Fitting a nanobody to a small helical protein

A site made of helices and loops poses a mixed chemical problem: a binder must cover nonpolar surface while finding partners for the polar groups it takes out of water. The target here is a DUF4351 domain-containing protein from Nostocaceae, and the binder is a nanobody. All structures and binding effects below are inferred by computation rather than observed.

Target sequence: MKEEGREQGQIGEAINLTIRLLTRKFGDIGEEKRSLICGLLLSVVQDLSEALLDFNNVHDLQVWLNNVKS

Starting nanobody: QVQLQESGGGLVQAGGSLRLSCAASGTIDNIQMMGWYRQAPGKERELVASITSNGRINYADSVKGRFTISRDNAKNTVYLQMNSLKPEDTAVYYCAVVIRDGYDYYRVYYYWGQGTQVTVSS

This is the structural model for those sequences.
């Protein structure tokens, strides 16, 4: 059952699109990576949505996520 | 249904401190992130700090070293300790909780608190 009572806004839509694109490319990326993506700044999510075009595997996603805050 | 109870805002002089808290209750299985956004008049709502379900913490560059986010997992409560406050920190601060959909597990939903005003006078 889907519940209403929340406001998605620009960040929510960006997060949801990015997760869906990654899922389409690699299948379920897992709860850990989904959670990490939900904590990112909007500009970083936007960068990820472009960078994912060059990922070859889910490990590339993890490497990218590890480096975005270094 | 998710309920968020925020507290801790107010008026403070520059250099001062405030601590915000936000308790989440209701249908809160599958929390992905808890955090704080802020919105000043005429500006977009921006992330201030987040803590993910696996403990990853992110800060906006403008608050690094001054603000600290923490979470009490037993109470599903997130805190924002704001030190060395500046007039440019003046904004409405919103608690955000991100929850994964029970059906479309690739979809997440943002739930927002009512907002608490933080005003930093010079």

Numbering runs sequentially along each chain, without an antibody scheme. Initially, the nanobody's CDR1 and CDR2 loops lie mainly along target residues E31 to G39, while CDR3 also reaches the N-terminal loop and the following helix. Each design swaps binder residues in the parent sequence, the best one so far.

The first design is Y105Q+Y110F in CDR3. Y105 rests on target D28, while Y110 covers target I11, G12 and I15 and hydrogen-bonds to the backbone of C38. The pair is predicted to render the binder far stickier, and it becomes the parent sequence. F110 keeps that packing without the C38 bond, the Q105 backbone bonds to target R34, and binder R100 no longer crowds that same positive residue. Reduced repulsion may help, but neither swap can be credited alone.

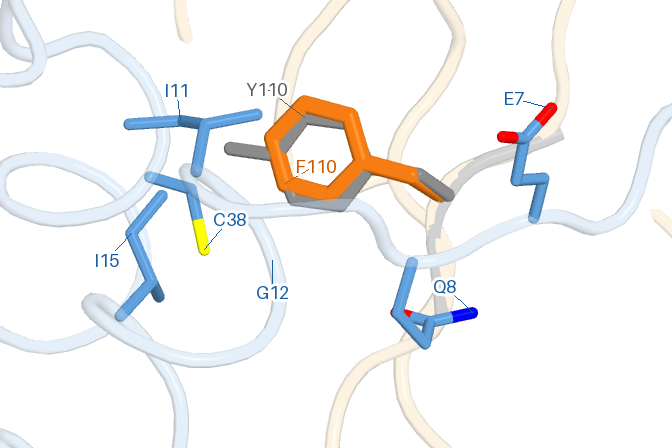
Y110F beside target I11, G12, I15 and C38, with the old side chain gray, the new one orange and target residues blue. Throughout, dashed lines are the polar contacts of just the one model drawn; the text follows the consensus of the predictions, so the two can differ.

N54R+Q105Y changes CDR2's N54, which touches target L36, and Q105, whose backbone bonds to target R34. The binder bearing them is expected to stick far worse than the parent sequence. R54 only grazes target E32, and although Y105 keeps its bond, R100 again approaches target R34. Backbone bonds to target S35 also disappear, which may add to the cost.

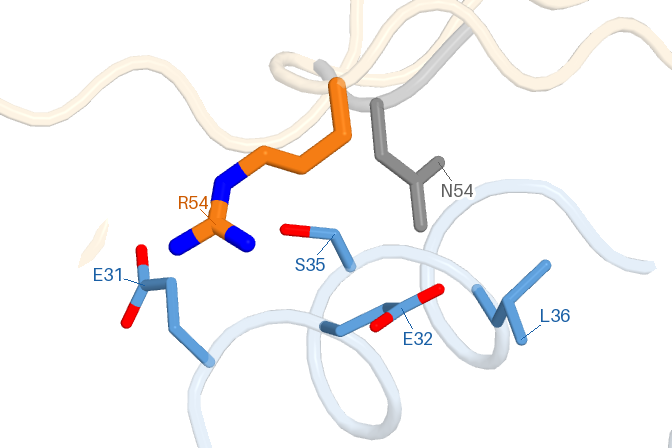
N54R with target E31, E32, S35 and L36.

F110P replaces the ring lying on target I11, G12 and I15. The computed outcome is a greatly destabilized complex. The nanobody adopts a different pose, with P110 against target C38. Proline lacks both an aromatic face and a backbone NH, so it probably cannot anchor the loop in the same way.

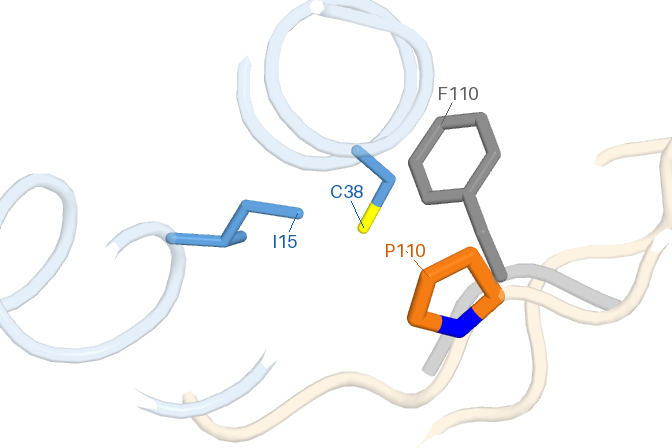
F110P near target I15 and C38, with the old binder laid onto the new pose.

Q105Y+R107H alters Q105, backbone-bonded to target R34, and its CDR3 neighbor R107, which skims target N16. Owing to these swaps, the modelled complex weakens sharply. H107 packs against target N16 and bonds to Q8, but Y105 hardly reaches target R34, which R100 again approaches. The losses apparently outweigh the added contacts.

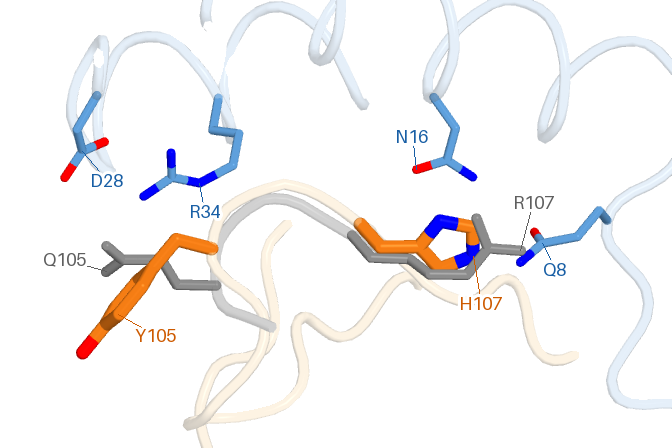
Q105Y+R107H with target Q8, N16, D28 and R34.

Y109E replaces a CDR3 tyrosine that lies against target R6 and Q8 and hydrogen-bonds to the former. Predicted binding improves, and the swap joins the parent sequence. E109 forms a salt bridge with target R6 and a hydrogen bond with Q8, while binder N54 gains a bond to target E32. Giving the arginine an opposite charge is the likely benefit.

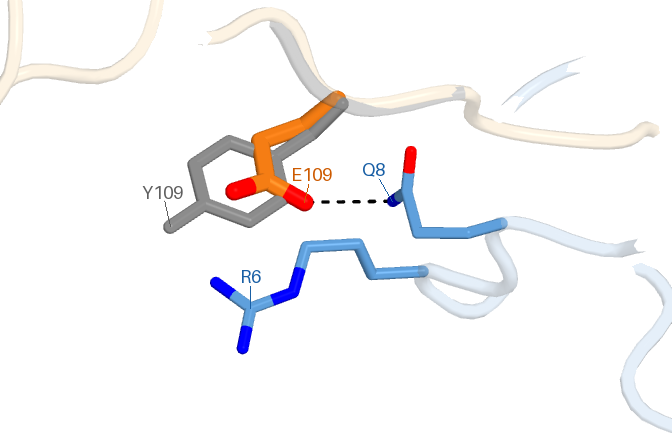
Y109E with target R6 and Q8.

E109D shortens the acid paired with target R6 by one carbon. In the model this renders the binder about as sticky as before, so E109 stays. D109 keeps the same partners, suggesting that charge matters more here than exact reach. Target R6 also gains a salt bridge to binder D101, perhaps offset by the approach of binder R107.

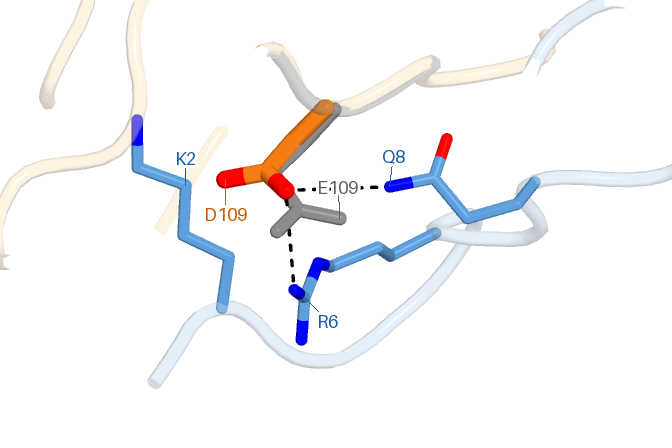
E109D with target K2, R6 and Q8.

S53T+F110W enlarges CDR2's S53, bonded to target S35 through both backbone and side chain, and the ring on target I11, G12 and I15. This binder is predicted to stick much less well than the parent sequence. T53 retains only the backbone bond, while W110 keeps the old contacts and adds packing on target Q8. Either the missing bond or the extra bulk could be responsible.

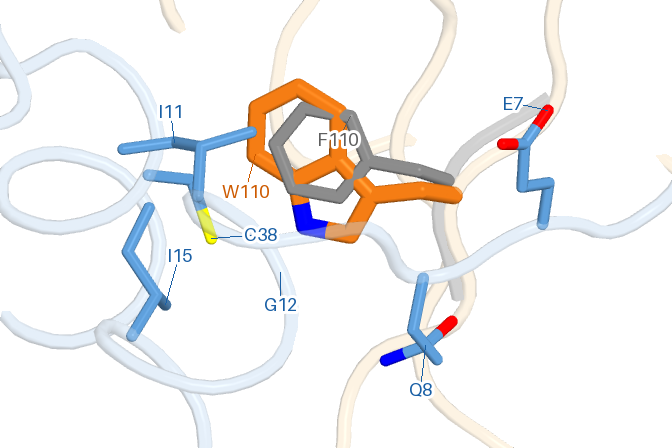
F110W with target E7, Q8, I11, G12 and I15.

Y106H+E109P changes a CDR3 ring resting on target T23, D28 and R34, along with the acid paired with target R6. The expected outcome is a large loss of stability. H106 no longer reaches target R34, and P109 gives up both the salt bridge and the bond to target Q8. Losing that charge pair is a plausible cause, though the swaps are not separated.

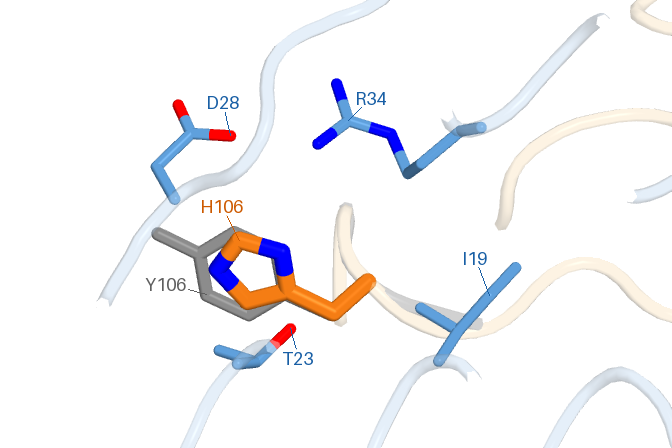
Y106H with target I19, T23, D28 and R34.

N54R now comes alone, replacing an asparagine that bonds to target E32 and touches L36. Owing to this swap, the computed complex weakens greatly. R54 lies against target E32 without a hydrogen bond or salt bridge, and R100 again nears target R34. An opposite charge nearby does not guarantee a pairing, and the short amide seems to fit better.

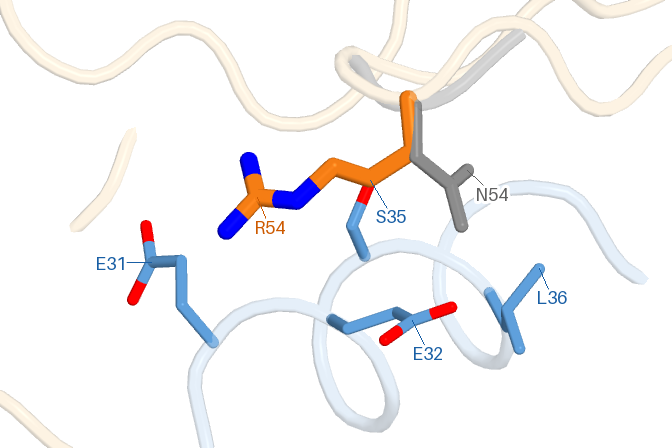
N54R beside target E31, E32, S35 and L36.

Q32L+T52V replaces two polar residues. CDR1's Q32 hydrogen-bonds to target E31 and lies along E31, S35 and C38, while CDR2's T52 touches target S35 and L36. Modelled binding improves, and both swaps enter the parent sequence. L32 and V52 preserve the packing, although the E31 bond is gone. Nonpolar groups may cover this helix at a lower cost in shed water, but their separate contributions are unknown.

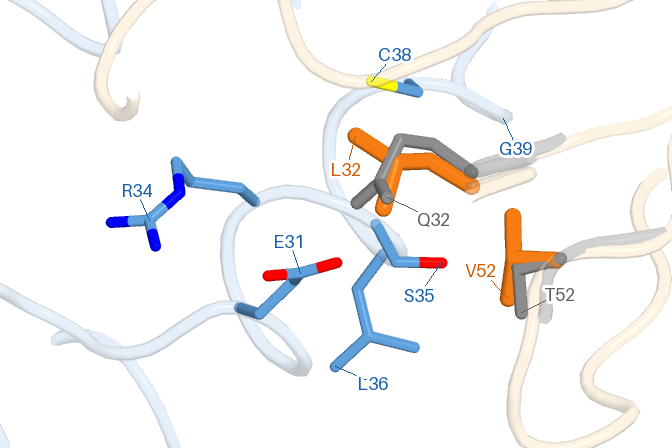
Q32L+T52V with target E31, S35, L36 and C38.

R100H+F110D changes CDR3's salt bridge partner for target E31 and the ring covering target I11, G12 and I15. The swaps are predicted to render the binder far less sticky. No reliable pose emerges, so the new contacts are unknown. Placing an acid on a nonpolar patch while removing a charge pair would plausibly be costly.

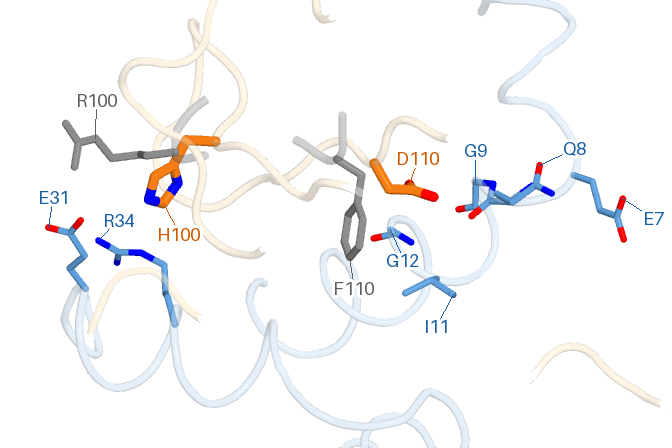
R100H+F110D with target I11, G12, E31 and R34.

S50L replaces a CDR2 serine that sits against target G39 and hydrogen-bonds to its backbone. The binder bearing it is expected to stick far worse than the parent sequence. L50 still touches the glycine but cannot make that bond, and binder M33 and V52 lose contact with target C38 and L36, respectively. The larger group may push the surfaces apart.

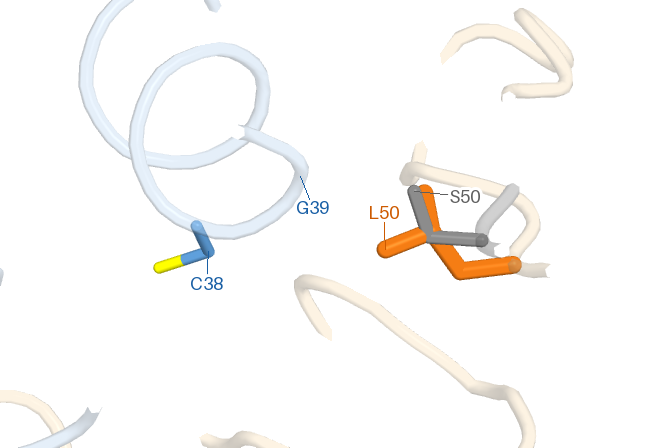
S50L with target C38 and G39.

S50H puts a polar ring in place of the same serine at target G39. The computed outcome is severe destabilization, with no trustworthy pose to inspect. Since histidine can form hydrogen bonds, polarity alone seems insufficient, and small size probably matters too.

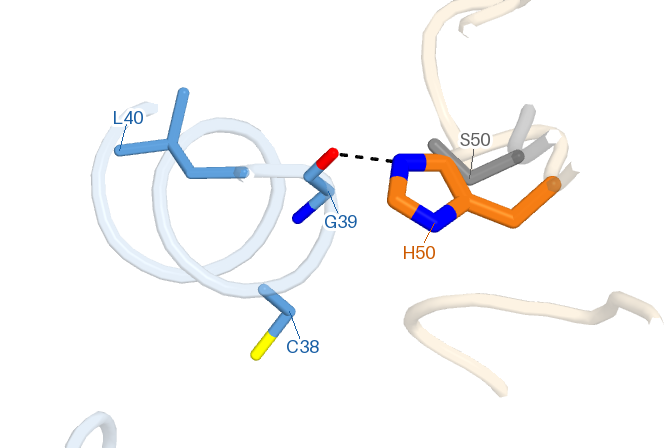
S50H with target C38, G39 and L40.

Y59S+V98R changes CDR2's Y59, which brushes target L41 and S70, and CDR3's V98, which rests on target C38. Owing to the pair, the modelled complex weakens, though less drastically. S59 still brushes target L41 and R98 still meets target C38, but F110 loses target I11. A long, charged side chain may disturb the neighboring nonpolar packing.

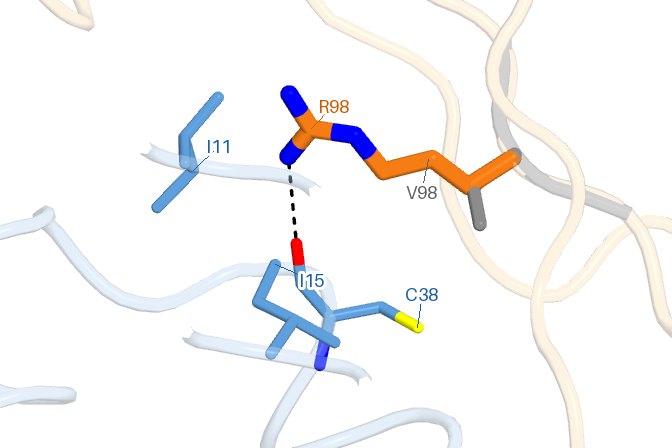
V98R with target I11, I15 and C38.

V52L+V108L enlarges two valines: V52 on target S35 and L36, and CDR3's V108, which touches target C38 and bonds through its backbone to N16. Predicted binding deteriorates steeply. Both leucines keep these contacts and L108 adds target I19, but binder L32, S50 and S53 each lose a contact along the target helix. The added bulk may prevent close seating.

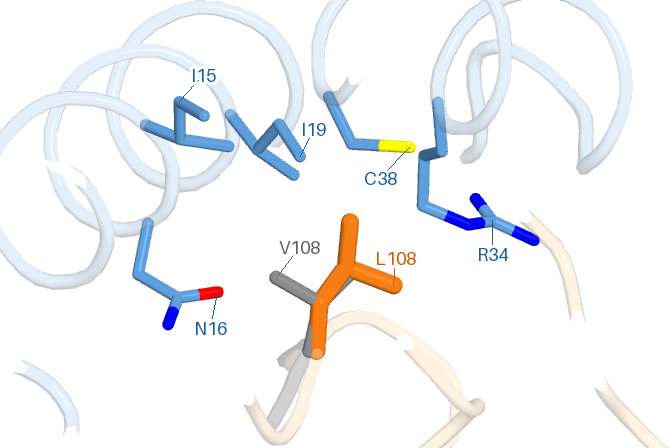
V108L with target I15, N16, I19 and C38.

R56M+V98L alters CDR2's R56, which lies on target L36 and bonds to the backbone of L65, and V98 on target C38. By computation, this renders the binder much less sticky. M56 touches target L36 and K69 but loses the bond, while L98 remains on target C38. The lost bond, crowding at binder position 98, or both could explain it.

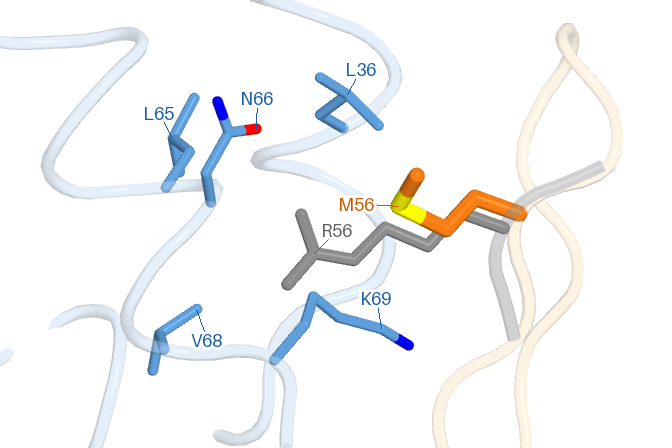
R56M with target L36, L65 and K69.

S50L+V52A enlarges the serine bonded to target G39 and trims the valine on target S35 and L36. The binder bearing both is predicted to stick far worse than the parent sequence, and its pose is uncertain. Shrinking a neighbor apparently does not make leucine acceptable at binder position 50.

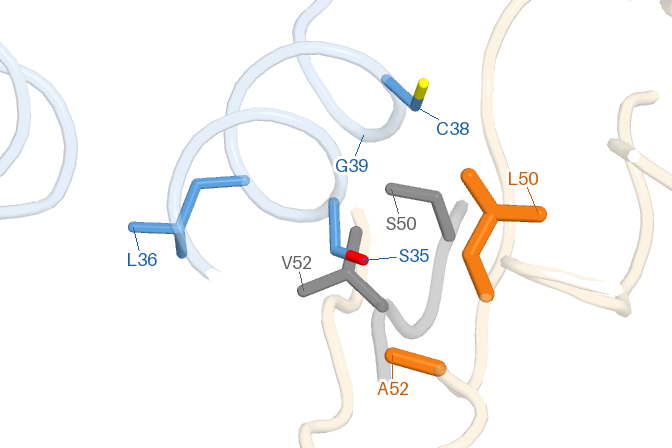
S50L+V52A with target S35, L36, C38 and G39.

The best design overall carries Q32L+T52V+Y105Q+Y109E+Y110F. It is predicted to bind far better than the starting nanobody, and its interface is modelled with confidence.

Final sequence: QVQLQESGGGLVQAGGSLRLSCAASGTIDNILMMGWYRQAPGKERELVASIVSNGRINYADSVKGRFTISRDNAKNTVYLQMNSLKPEDTAVYYCAVVIRDGYDQYRVEFYWGQGTQVTVSS

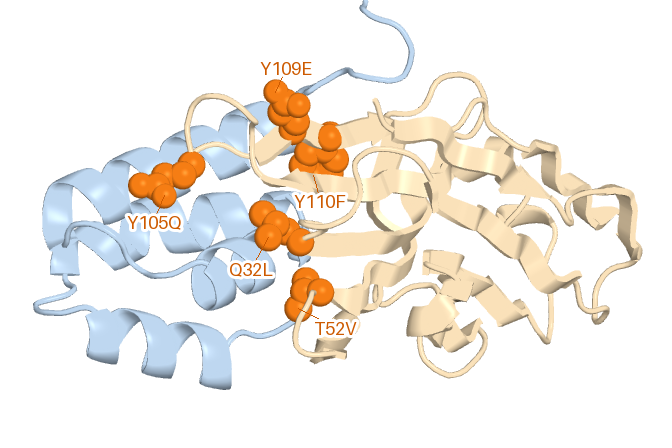
The whole final complex, with the target pale blue, the binder pale orange and side chains that differ from the start as orange spheres.

In CDR3, the predictions favor phenylalanine at binder position 110, covering target I11, G12 and I15, and either acid at binder position 109, paired with target R6. The favored loop also has Q105, Y106 against target T23 and D28, and R100 paired with target E31, although these positions change only in combined swaps. Designs that bring binder R100 close to target R34 repeatedly fare poorly.

Along the target helix from E31 to G39, the predictions favor a close fit. Binder L32 and V52 together supply nonpolar cover, while small, polar S50 and N54 bond to target G39 and E32. Evidence from paired swaps also supports keeping the hydrogen bonds of binder S53 and R56 and the compact valines at 98 and 108. The models argue against bulk at binder position 50, arginine at 54 and proline at 110, and, less directly, against proline at 109 and tryptophan or an acid at 110. On this surface, an extra contact from a larger side chain is no assurance of better predicted binding.